Client: The target is septum formation protein Maf, from Mucorales: MPLELPVWRALANKTVVLASASPRRREILQAMGLQDFKVVPTLEPDENNPAAYDTKAAYVSDTAWMKAKEVWDRCQSDASLPKADVVIGADTVVVFNDTVLEKPKDAAHAVTMLRQLSGHTHTALTGVHILAQDIHYQFVTTTKVTFATLTEDDIQECAYGIQGPAALFVSNIEGDYWNVVGLPQHPLYKQLVELVKEKQWS

The starting nanobody is: EVQLVESGGGLVQAGGSLGLSCSASGLTRRIFFMGWYRQAPGKQREFVARISYEGYAKYADTVKGRFTISRDNAKNTVYLQMNSLKPEDTAVYYCSSEVSPTTDYWGQGTLVTVSS

In silico complex, binder last:
């Protein structure tokens, strides 16, 4: 049941666009209370080069911006797309031992990654950009995730997707849980409240 | 009126260092991106570095490791510290500021000459 917070009323009569194909991000945004938004995925799936940045936070933030900006520009110029009042872009990376971990290519790759993460802490970073006329907000959220020491059976079952999510193997989370899922709720909510206030939307 | 004023350009020997600054005035909104571009004679303007309001920086491959961008949000000022300068860094350096997805501003440029 969505809350009747003022921010959701103010946004209900605006065209809000999520610049992401991620079903998880769409579900998170809906659960926050924003029920009527559009999804416009990016056309260019290319990843930004991490070597251009001093930090992983800078890398993920700029990647999220590139996604938001591409969708913003298309929505402003392409009549077949929604005429956006607000565009939300996001990007998430997992960092272990100062290295961005790639998504597993197959089950064998996933097994290798789980062996590396077993008994260790890794970091999820999400960059978010919010674009509107005359306004540009951003933030990066960091969450530490610790795996329990995994047995070989656990690793094989998780990598092949037979058991449920890797949540069974997570022994600790420090930070924003929704960040791990794909979109940090509280920081996003705070920025949307600020947007509505600055725009004087009601 | 929005004005971007660069300073710090000049002549420097190869291997040397030079610091550029750019102050933005006339803005009532937060400047999201501040950055530097450069244009050598006979070439197209190229990206050098940019930095977001939160301090997240990006660099061109040709300058990464030698140049450092920073900003002072209270002064609406961006800085470019250029170390280990090469003759190929000779160019007019332009300051840029983005205040919204559709609005950006440019300075007049400052000449940097690196002699061999």
């Amino acid at each position: 049941m969505p809350l009747e917070l003022p921010v959701w009323r103010a946004l209900a009569n605006k065209t809000v666009v999520l610049a992401s194909a991620s079903p998880r991000r769409r579900e998170i945004l809906q659960a926050m209370g924003l029920q009527d938004f559009k999804v416009v995925p990016t056309l260019e799936p290319d990843e930004n080069n991490p070597a251009a940045y001093d930090t992983k936070a800078a890398y993920v933030s700029d990647t999220a911006w590139m996604k938001a900006k591409e969708v913003w520009d298309r929505c402003q110029s392409d009549a077949s797309l929604p005429k956006a009042d607000v565009v939300i872009g996001a990007d998430t990376v997992v960092v272990f031992n100062d290295t961005v971990l790639e998504k597993p290519k197959d089950a064998a790759h996933a097994v290798t990654m789980l062996r590396q993460l077993s008994g260790h802490t890794h970091t999820a970073l999400t960059g978010v950009h919010i674009l509107a006329q005359d306004i540009h907000y951003q933030f990066v959220t960091t969450t530490k995730v610790t795996f329990a020491t995994l047995t070989e059976d656990d690793i094989q079952e998780c990598a092949y997707g037979i058991q449920g999510p890797a949540a069974l193997f997570v022994s600790n989370i420090e930070g924003d849980y929704w960040n791990v899922v794909g979109l940090p709720q509280h920081p996003l909510y705070k920025q949307l409240v600020e947007l509505v206030k600055e725009k004087q939307w009601s | 009126e929005v004005q971007l004023v660069e300073s710090g350009g000049g002549l420097v020997q190869a291997g040397g260092s030079l610091g550029l600054s750019c102050s933005a005035s006339g803005l009532t909104r937060r400047i999201f991106f501040m950055g530097w571009y450069r244009q050598a004679p006979g070439k197209q303007r190229e990206f050098v570095a940019r930095i977001s309001y939160e301090g997240y920086a990006k660099y061109a491959d040709t300058v990464k490791g030698r140049f450092t961008i920073s900003r002072d949000n209270a002064k609406n000022t961006v800085y470019l510290q250029m170390n280990s300068l090469k003759p190929e860094d000779t160019a007019v350096y332009y300051c840029s500021s983005e205040v919204s997805p559709t609005t950006d501003y440019w300075g007049q440029g400052t000449l940097v000459t690196v002699s061999s």

Consultant: Every structure and outcome here is a model's prediction rather than a measurement.

Client: The first candidate carries F33R and R50Q. Both original residues rest against target W65, and R50 forms a salt bridge with target D62. Is it a stronger or weaker predicted binder?

Consultant: Neither; it seems equivalent, so the starting design remains the baseline. Q50 hardly reaches target D62, but R33 takes over the bridge while keeping the W65 contact, which probably compensates.

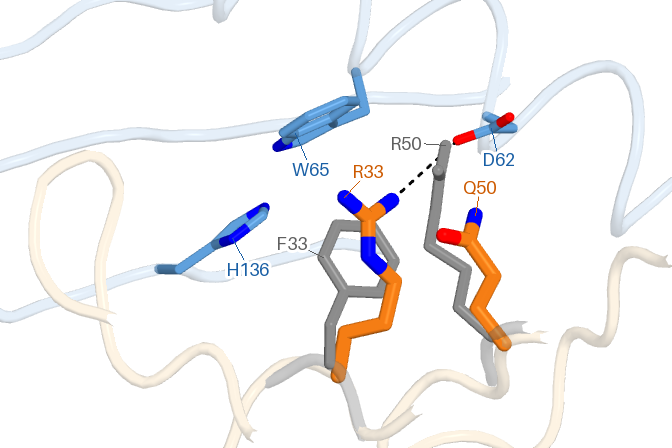
F33R and R50Q, with old side chains gray, new ones orange, and target D62, W65 and H136 blue. Here and below, any dashes link polar atoms that lie close in one sampled model; the description keeps to bonds found in a majority of the models.

Client: Binder F32 touches target H129, H136 and Q138, while Y56 covers target A57, A58, S61, Q138 and V140. With F32H and Y56S, is modelled binding tighter or looser?

Consultant: Far looser, and the model cannot place the binder reliably. Serine may be too small to replace the tyrosine ring, though either edit could be responsible.

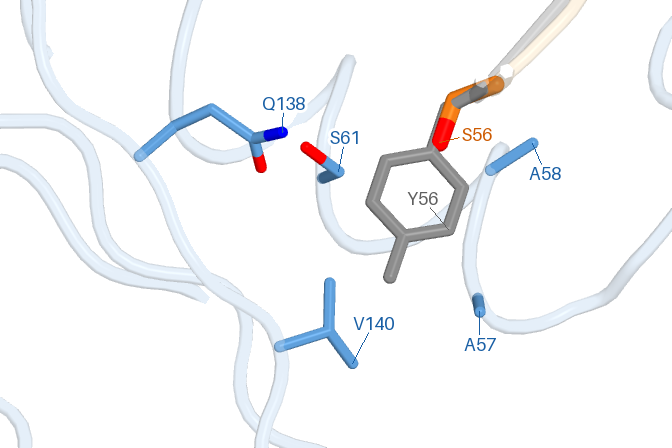
Y56S beside target A57, A58, S61, Q138 and V140.

Client: How would F32N and V99I change the interaction? They replace that same phenylalanine and a valine grazing target D134.

Consultant: They likely wouldn't change its predicted strength. N32 lies against target H136 and hydrogen-bonds to its backbone, and I99 brushes it. That bond may offset lost packing on target H129 and Q138.

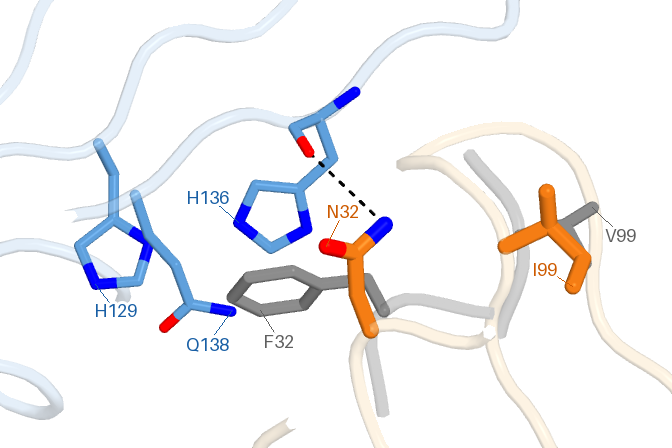
F32N and V99I near target H129, H136 and Q138.

Client: Imagine F32V with S100G, again replacing the ring on target H136, plus a serine against target D134. How would affinity compare?

Consultant: Predicted affinity is higher, making this the baseline. V32 keeps the H136 contact and G100 skims target D134 through H136, while binder R29 gains target I135 and F33 gains H136. Smaller residues may let the loops settle closer, though neither edit is tested alone.

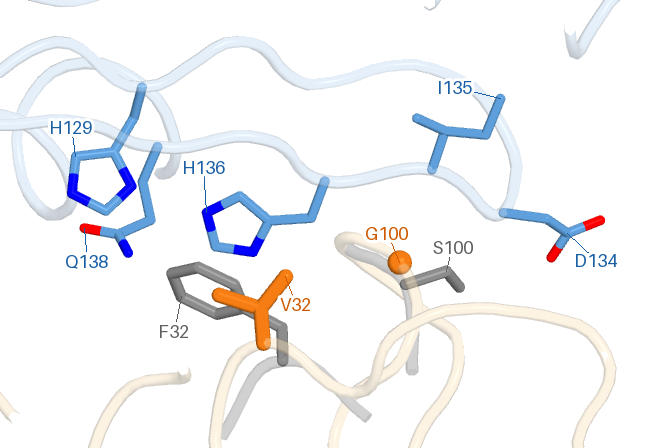
F32V and S100G with target H129, D134, I135, H136 and Q138.

Client: Rank R29G with K58R against the baseline. R29 contacts target D134 and I135 and pairs with E198; K58 touches target A52 and Y53 and pairs with D62.

Consultant: The baseline is predicted to bind more strongly. R58 preserves the bridge to target D62, but G29 makes no lasting contact. Losing the arginine's contacts or loosening CDR1 with glycine could explain it.

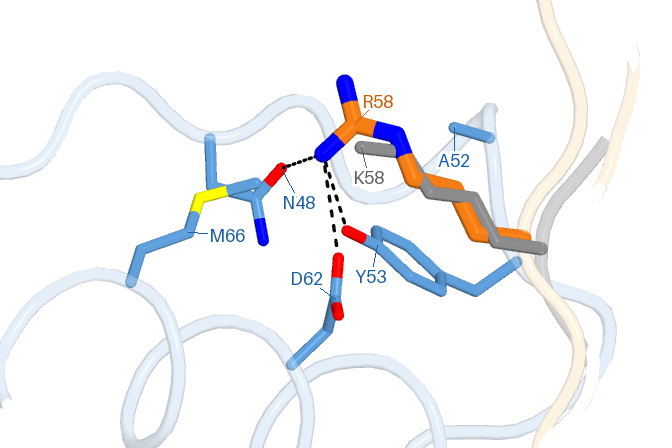
K58R among target A52, Y53 and D62.

Client: Do binder edits R30K and Y53F strengthen or weaken the complex? The arginine only brushes target H136, Y137 and Q191, and the tyrosine grazes target Q138.

Consultant: Neither, by prediction. K30 has no stable partner and F53 still just grazes target Q138. Both positions seem to contribute little in this baseline.

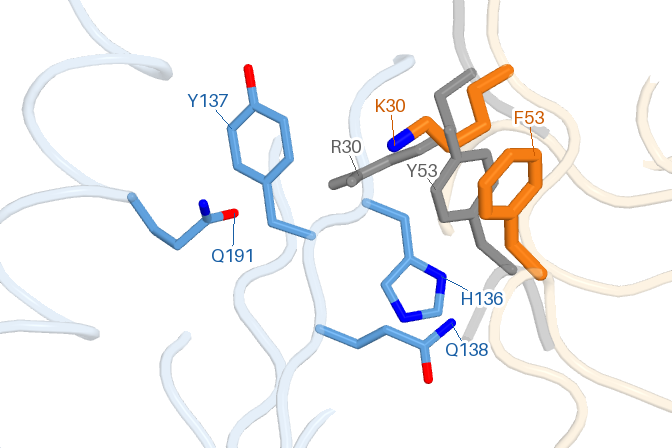
R30K and Y53F near target H136, Y137, Q138 and Q191.

Client: Would K58H, V99S and P101W make a stronger or weaker candidate? K58 bridges to target D62, V99 skims target D134 through H136, and P101 nestles against target W72, L131 and A132, its backbone bonding to K69.

Consultant: Much weaker, the model suggests, with no dependable pose. Tryptophan may overfill the proline's niche, and mostly neutral histidine is a poor salt-bridge partner.

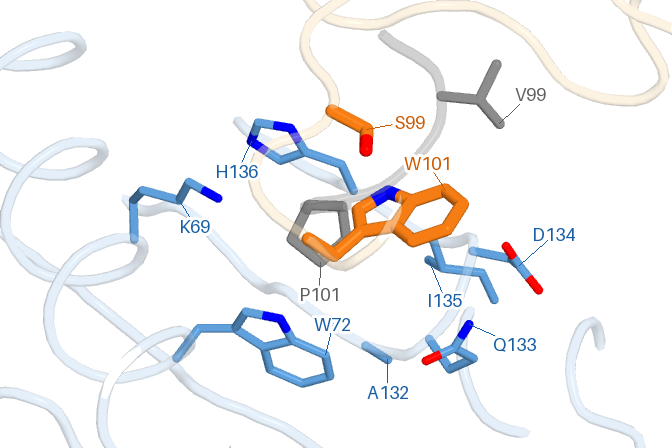
P101W and V99S with target K69, W72, A132 and D134.

Client: Does S52R with Y59H bind more tightly or loosely in the model? Binder S52 lightly touches target Q138, and binder Y59 shares a backbone hydrogen bond with target A52.

Consultant: Much more loosely, and its predicted placement is uncertain. A backbone bond needn't depend on the side chain, so I suspect crowding by the long arginine.

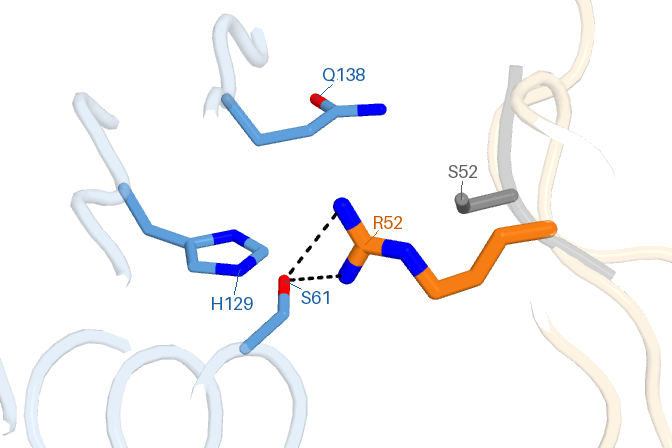
S52R beside target S61, H129 and Q138.

Client: How would Y56Q and P101I change the interaction? Y56 covers target A57, A58 and V140; P101 sits against target W72, L131 and A132.

Consultant: They are expected to weaken it greatly, and no convincing arrangement emerges. Two hydrophobic contacts change together: glutamine lacks the flat ring, and isoleucine lacks proline's backbone constraint. Either loss could matter.

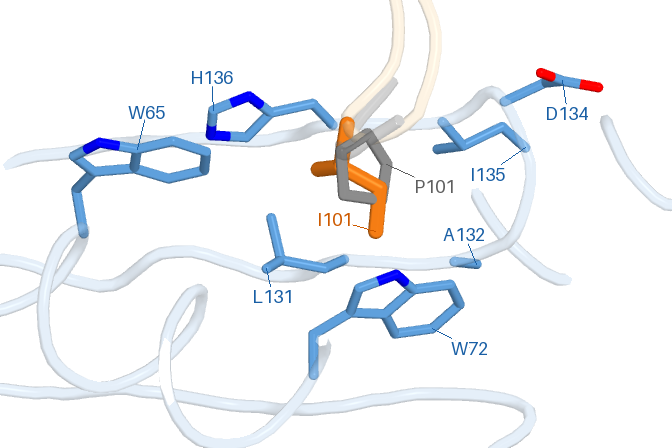
P101I near target W65, W72, L131 and A132.

Client: Imagine binder edits F33P and Y53K, where the phenylalanine touches target W65 and H136 and the tyrosine hardly meets target Q138. How would affinity compare?

Consultant: Computed affinity is far lower, without a trustworthy pose. Proline removes the aromatic surface and may distort the backbone, although the lysine could contribute too.

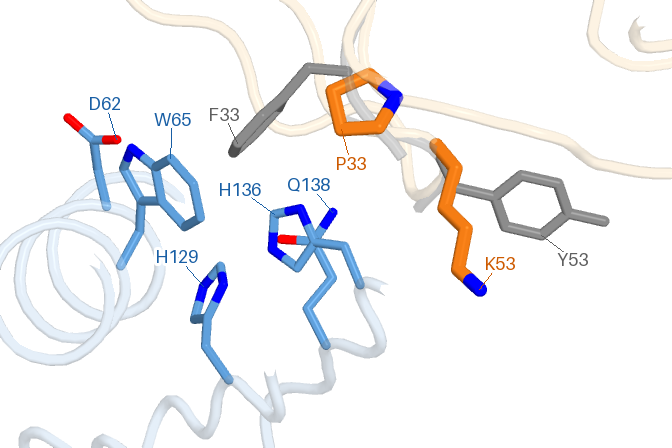
F33P and Y53K with target D62, W65, H136 and Q138.

Client: Rank V32R with T103R against the baseline. V32 leans on target H136, and T103 hydrogen-bonds to target D134.

Consultant: The baseline is predicted to bind far more strongly, and the candidate finds no clear position. Long, charged side chains may not fit where these short ones sit.

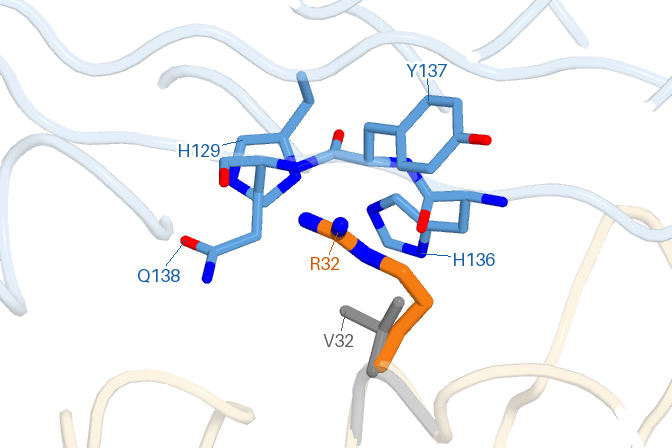
V32R, laid onto the earlier design's pose, with target H129, H136, Y137 and Q138.

Client: Do R50W, Y56V and T103L strengthen or weaken the complex? R50 engages target D62 and W65, Y56 covers target A57, A58 and V140, and T103 bonds to target D134.

Consultant: They weaken the modelled complex severely, leaving its geometry unresolved. Giving up a charge, an aromatic ring and a hydroxyl together probably undermines several anchors.

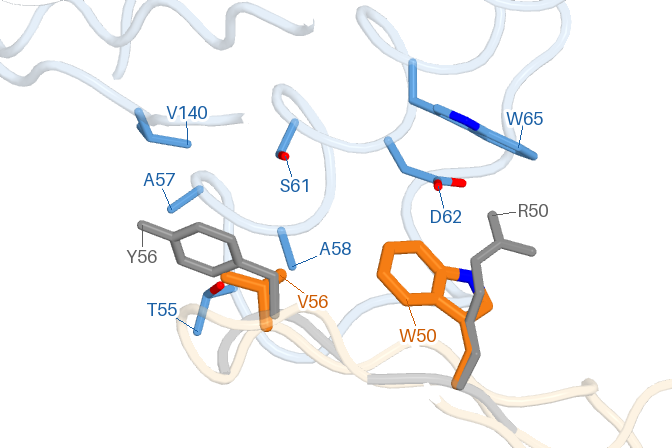
Y56V and R50W, laid onto the earlier design's pose, with target A57, A58, D62, W65 and V140.

Client: Would binder edits Y53T and V99T make a stronger or weaker candidate? The tyrosine grazes target Q138, and the valine skims target D134 through H136.

Consultant: Stronger, the prediction suggests, so both join the baseline. The threonines make the same faint contacts, which leaves the gain largely unexplained. Binder R30 now hydrogen-bonds to the backbone of target H136, perhaps reflecting a small shift in the loops.

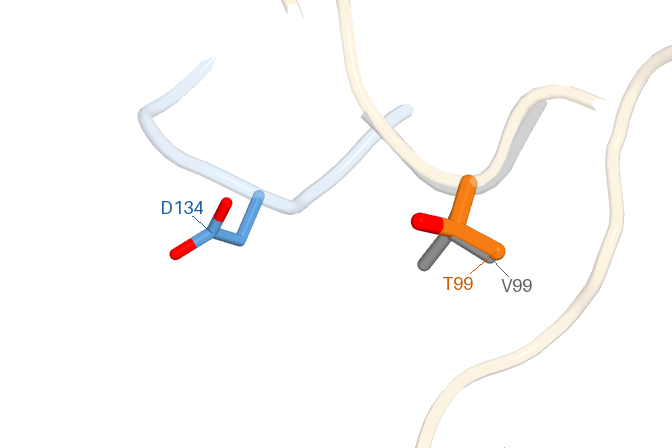
V99T beside target D134.

Client: With R29P, R30L and E98K, is predicted binding tighter or looser? Both arginines pair with target E198 and lie along target D134 through Y137, while E98 hydrogen-bonds to target H136.

Consultant: Neither; it is expected to bind about as well, so the baseline stays. P29 and L30 largely disengage, and binder T103 loses its bond to target D134, while K98 reaches target W65. That new contact may compensate, or the lost ones may be worth less than they appear.

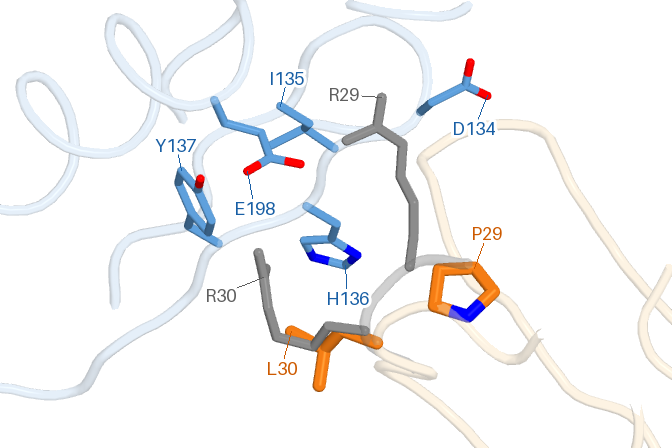
R30L and R29P near target D134, I135, H136, Y137 and E198.

Client: How would R50T and K58W change the interaction? Both original residues form salt bridges with target D62, and K58 also touches target Y53.

Consultant: They would weaken it sharply in the model, which settles on no reliable pose. Target D62 presumably loses both positive partners. The earlier R50Q candidate, by contrast, keeps K58 and supplies R33.

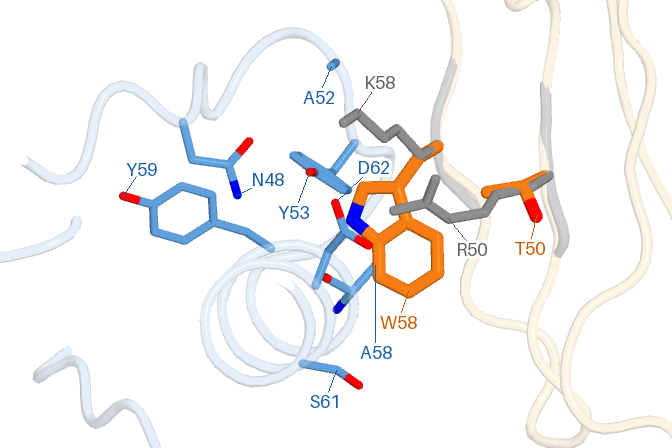
K58W and R50T, laid onto the earlier design's pose, with target A52, Y53 and D62.

Client: Imagine R29L with T103Y. R29 touches target D134 and I135 and pairs with E198; T103 bonds to target D134. How would affinity compare?

Consultant: Predicted affinity is much lower. L29 keeps only target D134, Y103 finds no steady partner, and binder R30 loses its bond to target H136. The R29P candidate tolerates similar losses, so contacts alone don't explain this; bulk at position 103 may be the problem.

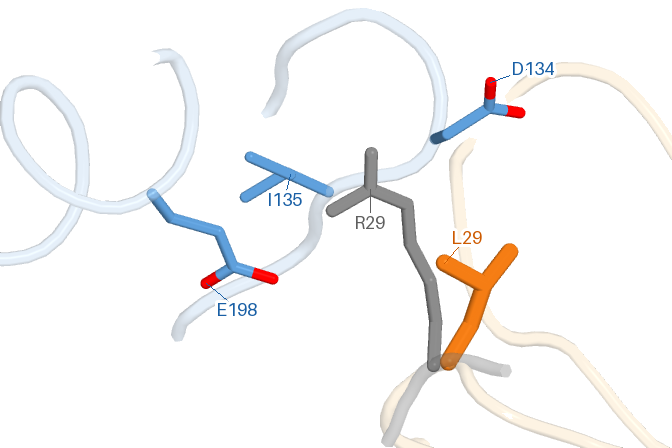
R29L with target D134, I135 and E198.

Client: Rank E54L, E98Q and T102D together against the baseline. E54 rests on target Q138, E98 bonds to target H136, and T102 just reaches target W72 and Q133.

Consultant: The candidate appears stronger in the prediction and becomes the baseline. D102 forms a salt bridge with target K69 and a hydrogen bond with W72, despite the like charge of nearby target D73. Q98 lies against target W65, L54 retains target Q138, and binder T53 now hydrogen-bonds to Q138. The aspartate's pairing is a plausible cause, but the edits share the credit.

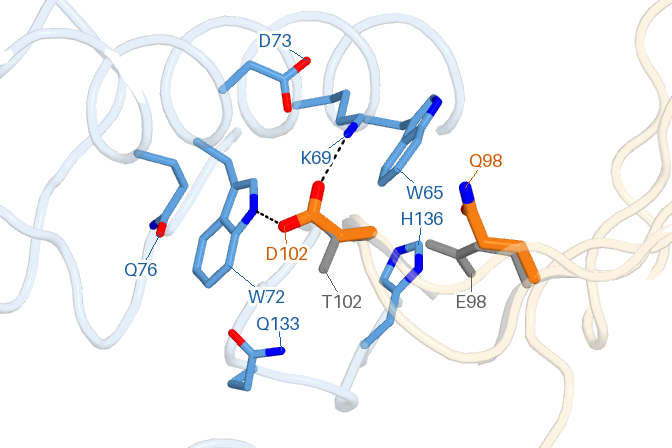
T102D and E98Q among target W65, K69, W72, D73 and H136.

Client: Do L54V and T99V strengthen or weaken the complex? L54 touches target Q138, while T99 skims target D134 through H136.

Consultant: They weaken it, by prediction. V54 loses steady contact, V99 remains marginal, and the hydrogen bonds from binder T53 and R30 disappear. The R30 bond arrives with T99 and here leaves with it, suggesting indirect support from threonine, though another edit accompanies it each time.

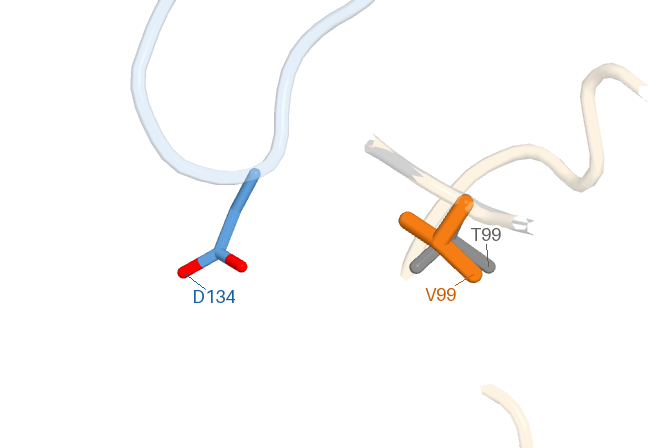
T99V beside target D134.

Client: Which design comes out best overall?

Consultant: The one carrying binder edits F32V, Y53T, E54L, E98Q, V99T, S100G and T102D. It has a confidently modelled interface and is predicted to bind far better than the start.

Its sequence is: EVQLVESGGGLVQAGGSLGLSCSASGLTRRIVFMGWYRQAPGKQREFVARISTLGYAKYADTVKGRFTISRDNAKNTVYLQMNSLKPEDTAVYYCSSQTGPDTDYWGQGTLVTVSS

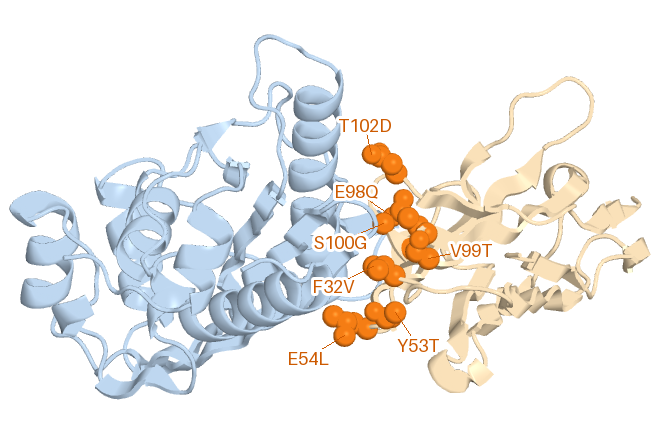
The whole final complex, with the target pale blue, the binder pale orange, and side chains that differ from the start as orange spheres.

Client: What does this target want from a binder?

Consultant: The predictions favor positive side chains facing target D62, supplied here by binder R50 and K58, though an arginine at 33 appears able to stand in for R50. Around them they favor aromatic and compact hydrophobic surfaces: Y56 over target A57, A58 and V140, F33 against target W65 and H136, and P101 against target W72, L131 and A132.

Along the target's stretch from D134 to Q138, they favor small residues such as binder V32, T53, T99, G100 and T103, with L54 long enough to reach Q138. An acidic D102 facing target K69 and a neutral Q98 on target W65 also seem to suit. Binder R29 and R30 pair with target E198 but look replaceable in some combinations, and the bridge from binder K64 to target D54 is untested.

The predictions disfavor stripping target D62 of its partners, replacing binder Y56 or P101, placing proline at binder position 33, and putting arginine at 32 or 52 or anything bulky at 103. Because every candidate combines edits, each of these preferences remains an inference.